Designing an antibody Fv against ClpS

The target, bacterial ATP-dependent Clp protease adapter protein ClpS: MSETPRKPRSESGAIRPGGTPPDAGPRRADARRSAAAKNVPQGRVDRLPPYKLLLHNDDVHDMAYVVQTIQELTALSREEATQRMLEAHHTGVALLLVTHKERAELYAEQFAAKGLTVTIEPA

The starting binder: VH: QVQLQQSGAELAKPGASVNLSCKASGYTFTNYIMHWVKQRPGQGLEWIGYILAMFDYISYNQQFKDKATLTADKSSSTAYMQLSRLTYEDSSVYYCARSGGFGQKPSSPIDVWGTGTTVTVSS VL: DVLMTQIPLSLPVSLGDQASISCRSSQNLQDLYRRDSLEWYLQKPGQSPKLLIYKVSNRFSGVPDRFSGSGSGTDFTLKISRVEAEDLGVYYCFQMYSLTGTFGSGTKLEIK

Structure prediction before any mutation:
Amino acid sequence: MSETPRKPRSESGAIRPGGTPPDAGPRRADARRSAAAKNVPQGRVDRLPPYKLLLHNDDVHDMAYVVQTIQELTALSREEATQRMLEAHHTGVALLLVTHKERAELYAEQFAAKGLTVTIEPA
Amino acid sequence: QVQLQQSGAELAKPGASVNLSCKASGYTFTNYIMHWVKQRPGQGLEWIGYILAMFDYISYNQQFKDKATLTADKSSSTAYMQLSRLTYEDSSVYYCARSGGFGQKPSSPIDVWGTGTTVTVSS
Amino acid sequence: DVLMTQIPLSLPVSLGDQASISCRSSQNLQDLYRRDSLEWYLQKPGQSPKLLIYKVSNRFSGVPDRFSGSGSGTDFTLKISRVEAEDLGVYYCFQMYSLTGTFGSGTKLEIK
């Protein structure tokens, strides 16, 4: 069985207050992200910019696998994960959560390792 | 062959409730979304809601949230809609319709419709 | 809630004419994070609706190529290049934005 989802990444928000000054990242390389990694005074993080984690629909994986994967990788409940899966299914993309850039990047890698297409972008 | 068999015509008095059924055959019932649609005589289609039995997930049109109750019986592959506190405006044809299977084939559109159940509310 | 408005409500034609039916959404269906999921259905007299077009422009299996769909965002069109008698009936657009669906008001295609 081969499961190679293709195409752009997606994001979602759930557990974090979205209004905290930003914590978190997108589809295209963020020049701020690169510059911040090099030019930030080391250890400085007053507020991390928020990033959206976007789940894109695919027609390869069954609904149960998508829901299970969201539950394994995030703190979303089964009901919340089901809702995100259905939204991606109906409209092509769903917002999984909002978090700071580095964590959003880690999520995108974790989802990709599970064969799902997830992208990030600034909130 | 995919079929949706709907229950027979209902005659009810104002204030009563009715239960409509939609028995699915020819596919894996729990993997597909089941929609319910209302059509008053000579009028257009109104989307009531859907149920996805795999997750017991229900989505309602807000206008029907206090009128319709959607359930499903996985063992008999049957979707149900109860209409409560009937009024003359509930006299309509009610369709069940399938969409959005996963794990079997990609499909998001409503591709199979039942033949409809006529509900007549009369004193 | 998304409202779907169809124009015209009634479209009288002669057989062989080209027909064009419009559907307008109250919200942009091609929002940054969502793709258009607009569908077209035909309901012939005394029958259940039948799928014609999904995802704006894809013809469902068995649908003749004289049917075509187009549009994006808020404005969508169904065209019939040469109307045949079996095309008569009421046409509905449908969208599923997020988790709720909405049918358009309907366009009756009928003989002049």

The site centres on the ClpS helices carrying Met63 and Leu86. Heavy Leu52, Phe55 and Tyr57 cover this largely greasy surface, heavy Phe102 lies along target His61 to Met63, and the light chain gathers around target Glu87 to Val93. Binder residues are labelled heavy or light and numbered sequentially along each chain; the rest belong to ClpS. All structures and binding effects here are model predictions, and experiments might disagree. The parent is the best design so far.

Is binding better after light Arg34 to Lys, or not? Prediction: no better, about the same. Arginine forms a salt bridge with Glu87 and rests against Thr91 and Val93. Lysine keeps the charge but finds no lasting partner, so that bridge seems dispensable.

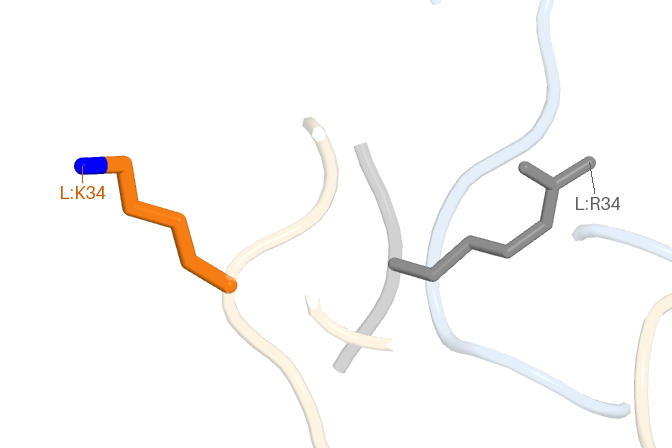
Light Arg34 to Lys, with the old binder laid onto the new pose; old side chains are gray, new ones orange and target residues blue, though none is near enough to draw here. Each close-up shows one of several predicted models, with close polar atoms joined by dashes; the text follows the consensus of the predictions, so the two can differ.

How does heavy Phe102 to Ile change affinity? Prediction: it probably stays level. The binder shifts, and the smaller side chain lets go of His61 while keeping Asp62 and Met63, apparently at little cost.

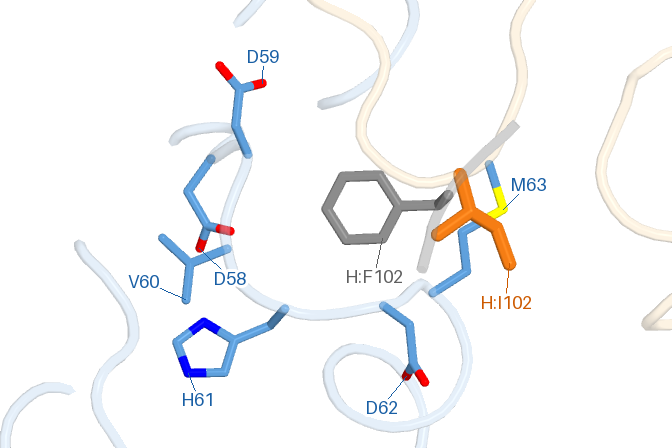
Heavy Phe102 to Ile, beside target Asp58 to Met63.

Heavy Ser99 to Glu: good idea or bad for binding? Prediction: good, affinity rises. Serine has no stable contact, whereas the longer glutamate hydrogen-bonds to His89 and His90. A carboxylate suits histidine donors, which plausibly explains the gain, even though heavy Tyr50 gives up its bond to His90. This design becomes the parent.

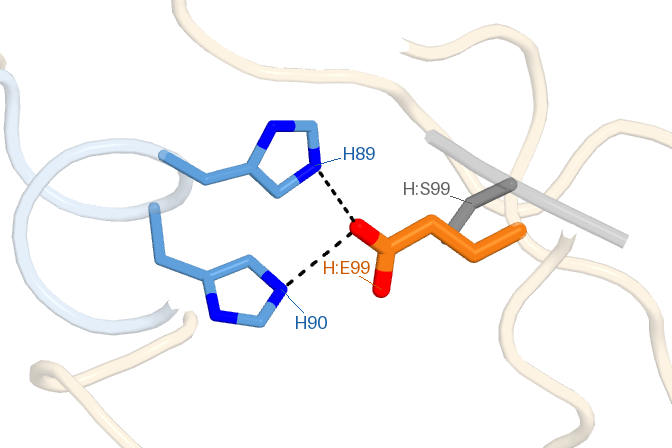
Heavy Ser99 to Glu, with target His89 and His90.

Do heavy Tyr57 to Phe and light Met96 to Ile together improve binding? Prediction: no, it is essentially unchanged. The ring still covers Glu79, Thr82, Gln83 and Leu86 without its hydroxyl, and isoleucine takes over against His90. The pose moves and some light-chain contacts lapse, but the parent stands.

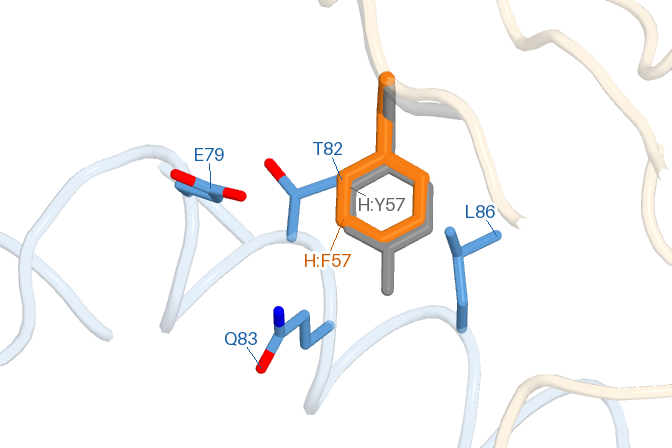
Heavy Tyr57 to Phe, with target Glu79, Thr82, Gln83 and Leu86.

What does heavy Lys105 to Asn do to affinity? Prediction: probably very little. Lysine bonds to Asp59 through its backbone; asparagine, in a shifted pose, only grazes it. The positive charge seems to contribute little.

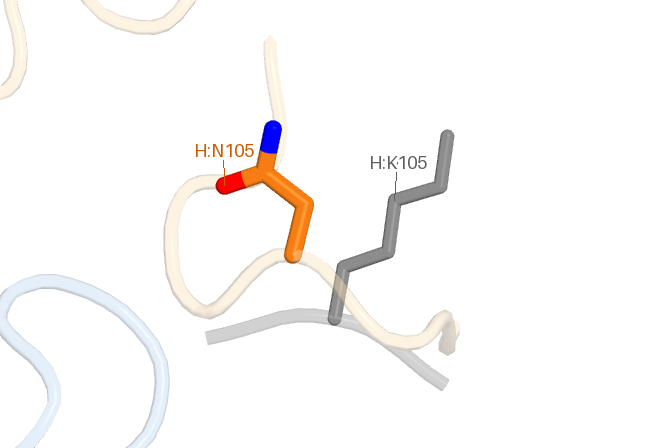
Heavy Lys105 to Asn, with the old binder laid onto the new pose.

Is heavy Phe55 to Leu a good idea or a bad one? Prediction: neither, binding holds steady. Phenylalanine lies across Met63, Val67 and Thr82, while leucine meets only Ala64 as the binder resettles. The contacts do not explain why this costs so little.

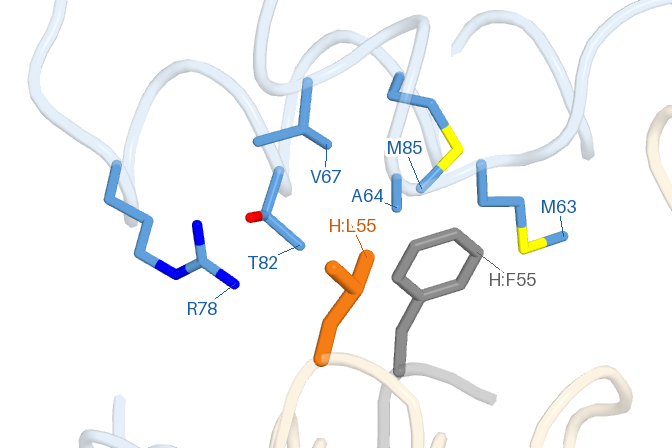
Heavy Phe55 to Leu, near target Met63, Ala64, Val67 and Thr82.

Is binding better after heavy Gly101 to Val? Prediction: better, yes. Glycine hardly reaches His89; valine presses against both it and Met63, probably filling empty space with nonpolar surface. The pose adjusts too, bringing heavy Met54 onto Met63 and the heavy Gly100 backbone into a hydrogen bond with His89. The new parent carries Val101 alongside Glu99 in its heavy chain.

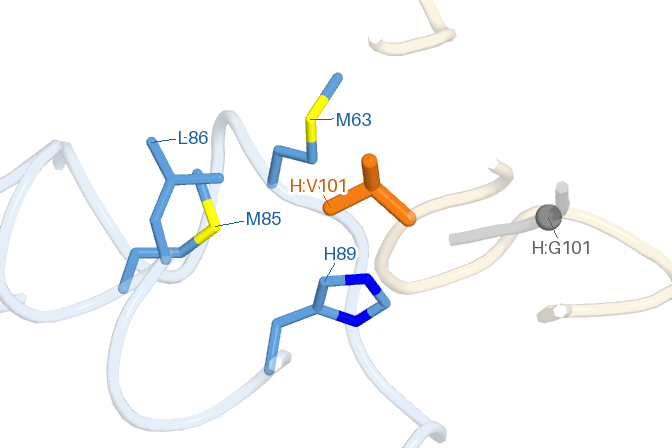
Heavy Gly101 to Val, with the old binder laid onto the new pose, near target Met63, Met85, Leu86 and His89.

How does heavy Leu52 to Phe change affinity? Prediction: it probably falls. Both side chains touch Met63 and Leu86, so the ring gains no new partner, and the binder moves. Perhaps the space suits leucine's size better, though the contacts alone do not show it. Leucine stays.

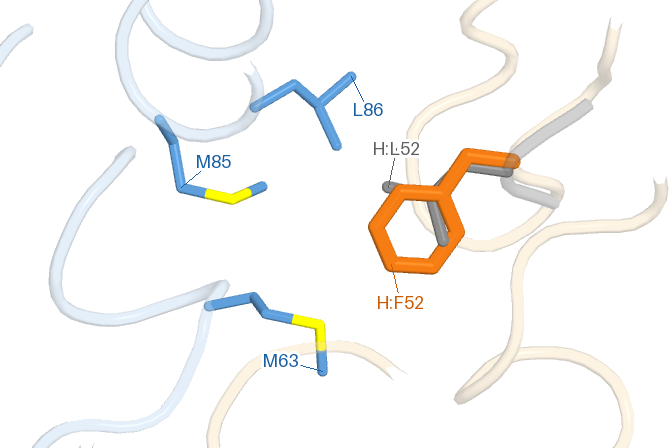
Heavy Leu52 to Phe, with target Met63, Met85 and Leu86.

Heavy Phe55 to Pro: good or bad for binding? Prediction: bad, binding drops. Proline keeps Met63, Val67 and Thr82 and trades Arg78 for Ala64. But the pose changes, heavy Met54 leaves Met63, and heavy Gly100 loses its bond to His89. Since leucine was tolerated earlier, proline's constrained backbone is a likelier cause than the missing aromatic ring. The swap is dropped.

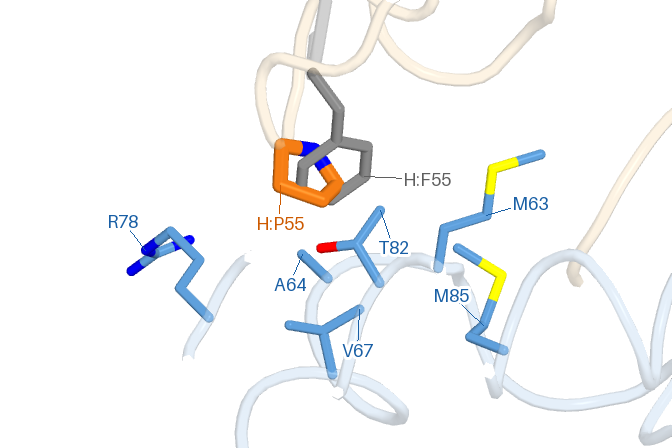
Heavy Phe55 to Pro, near target Met63, Val67, Arg78 and Thr82.

Does heavy Gly100 to Pro improve binding, or not? Prediction: it does not, and the two are about level. The backbone hydrogen bond to His89 survives a shift in pose, so this position seems able to accommodate proline.

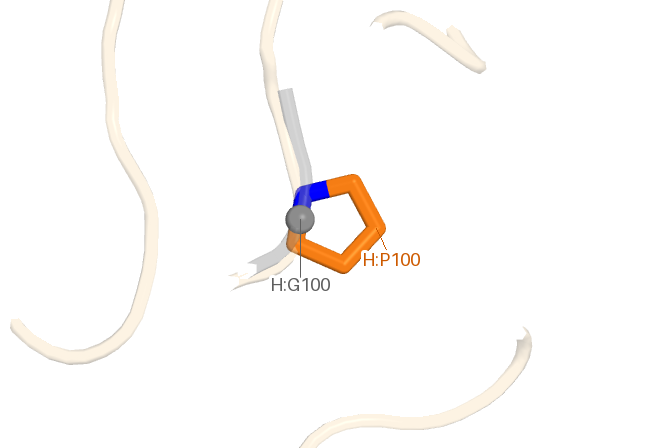
Heavy Gly100 to Pro, in close-up.

What happens to affinity with heavy Phe102 to Leu? Prediction: it is probably unchanged. In this parent the ring touches Asn57, Asp62, Met63, Met85, Ala88 and His89. Leucine keeps only Met85 and His89, suggesting that phenylalanine gains little from its wider reach.

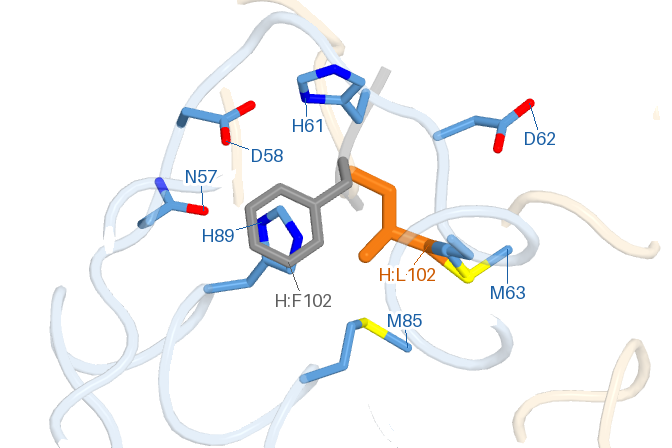
Heavy Phe102 to Leu, near target Asn57, Met63, Met85 and His89.

Heavy Phe102 to Trp with heavy Pro109 to Gly: good idea or bad? Prediction: good, affinity rises. As the binder repositions, tryptophan leaves Ala88 and His89, adds Leu55, Asp58, His61 and Val66, and hydrogen-bonds to Asn57 and the Met85 backbone. A broad ring with an NH suits this partly greasy, partly polar pocket. Heavy position 109 has no steady target contact before or after, but glycine could relax the loop, so the credit cannot be divided. Both swaps enter the parent.

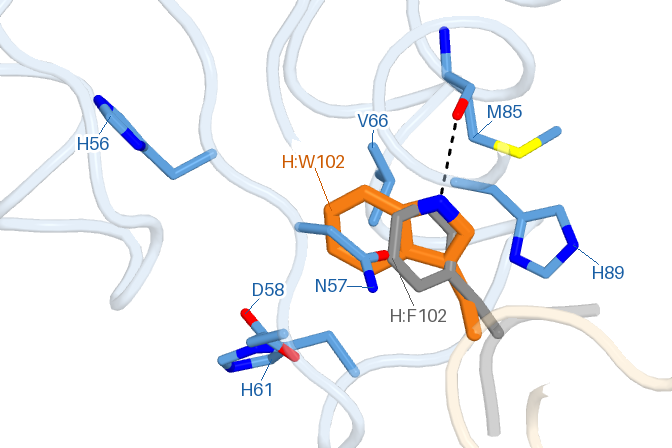
Heavy Phe102 to Trp, among target Asn57, Asp58, His61, Val66 and Met85.

Is binding better after heavy Met54 to Tyr and light Met96 to Ile? Prediction: no, much the same. Tyrosine inherits Met63 and Ala64, and isoleucine inherits His90. New shapes on the same partners seem to add nothing, and both methionines stay.

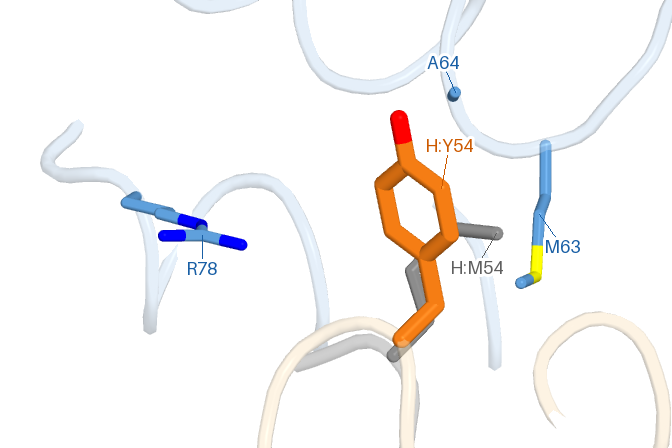
Heavy Met54 to Tyr, with target Met63, Ala64 and Arg78.

How do heavy Glu99 to Leu and heavy Ser107 to Thr change affinity? Prediction: they probably lower it. Threonine preserves serine's hydrogen bond and packing with Asp59. Leucine cannot replace glutamate's bond to His89 and only brushes the histidines. That loss is the likelier cause, although the swaps are not tested apart. Neither is kept.

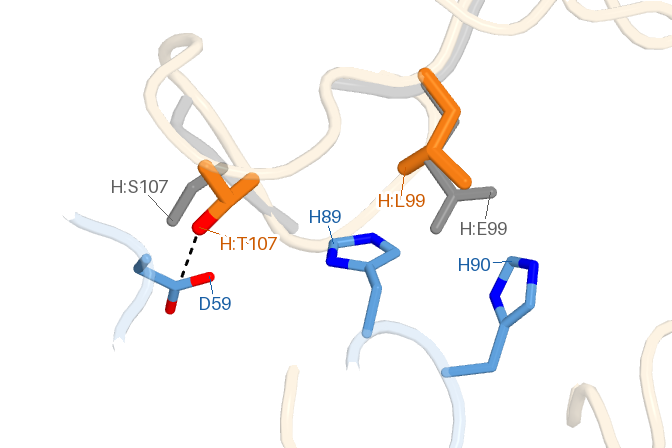
Heavy Glu99 to Leu and heavy Ser107 to Thr, with target Asp59, His89 and His90.

Is heavy Tyr57 to Phe, on its own, good or bad for binding? Prediction: neither, really. Both rings sit on Thr82, Gln83 and Leu86, so the hydroxyl appears optional.

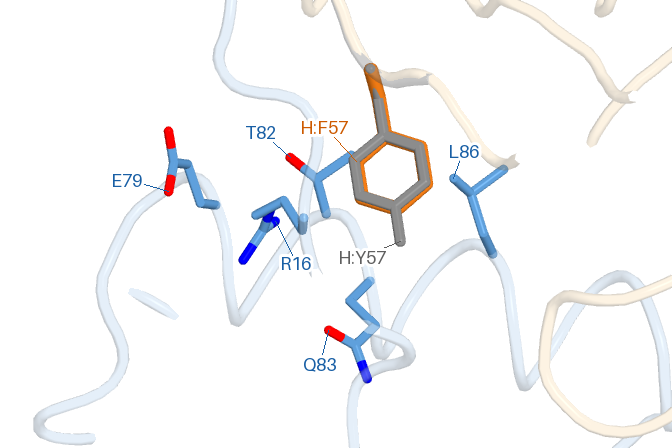
Heavy Tyr57 to Phe, with the old binder laid onto the new pose, near target Thr82, Gln83 and Leu86.

Does light Arg34 to Ile give better binding? Prediction: no, it stays about even. By now arginine simply leans on Thr91, and isoleucine does likewise, suggesting that charge is unnecessary here.

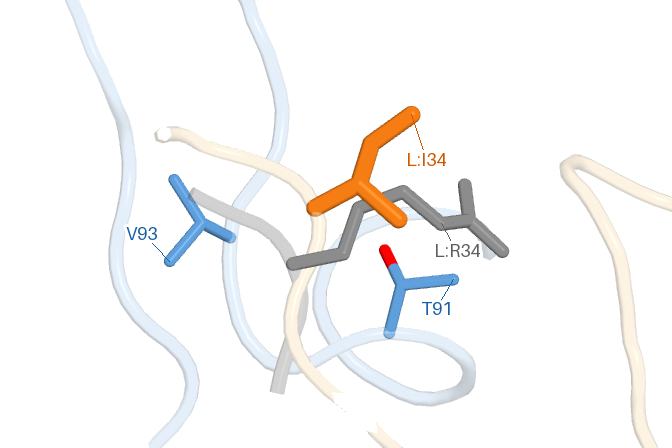
Light Arg34 to Ile, with target Thr91 and Val93.

How does heavy Trp102 to Tyr change affinity? Prediction: it probably goes down. Tyrosine still bonds to Asn57 and picks up His89, but loses Leu55, His61 and the bond to the Met85 backbone. Heavy Gly109 is present in both designs, so tryptophan itself is favored over tyrosine, probably for its fuller fit. Tryptophan stays.

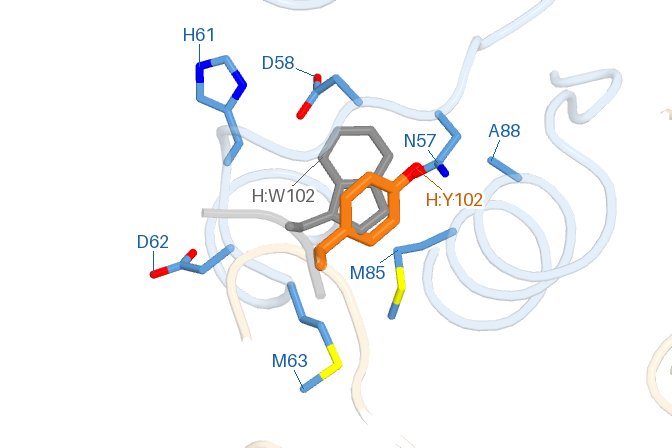
Heavy Trp102 to Tyr, near target Asn57, Asp58, His61 and Met85.

The best design overall carries heavy Ser99 to Glu, Gly101 to Val, Phe102 to Trp and Pro109 to Gly. It is predicted, with a confidently modelled interface, to bind far better than the start.

Its sequence: VH: QVQLQQSGAELAKPGASVNLSCKASGYTFTNYIMHWVKQRPGQGLEWIGYILAMFDYISYNQQFKDKATLTADKSSSTAYMQLSRLTYEDSSVYYCAREGVWGQKPSSGIDVWGTGTTVTVSS VL: DVLMTQIPLSLPVSLGDQASISCRSSQNLQDLYRRDSLEWYLQKPGQSPKLLIYKVSNRFSGVPDRFSGSGSGTDFTLKISRVEAEDLGVYYCFQMYSLTGTFGSGTKLEIK

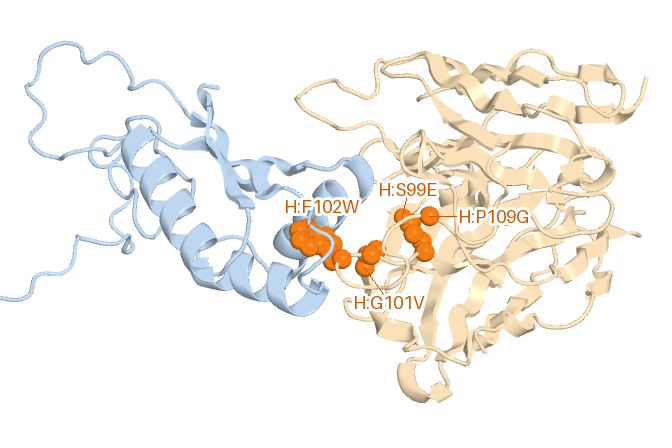
The final complex, with ClpS pale blue, the binder pale orange and the changed side chains as orange spheres.

So what does ClpS want? The predictions favor a third heavy-chain loop that fits closely between Asn57, Met63, Met85 and His89. That means a hydrogen-bond acceptor such as glutamate at heavy 99, a compact nonpolar valine at heavy 101, and tryptophan at heavy 102, modelled together with glycine at heavy 109. Beside the loop, they favor leucine at heavy 52 against Met63 and Leu86, and accept either tyrosine or phenylalanine at heavy 57. Light 34 and 96 and heavy 54, 100 and 105 tolerate the swaps tried. The predictions argue against phenylalanine at heavy 52, proline at heavy 55, tyrosine in place of heavy Trp102 and, less certainly, a greasy side chain at heavy 99.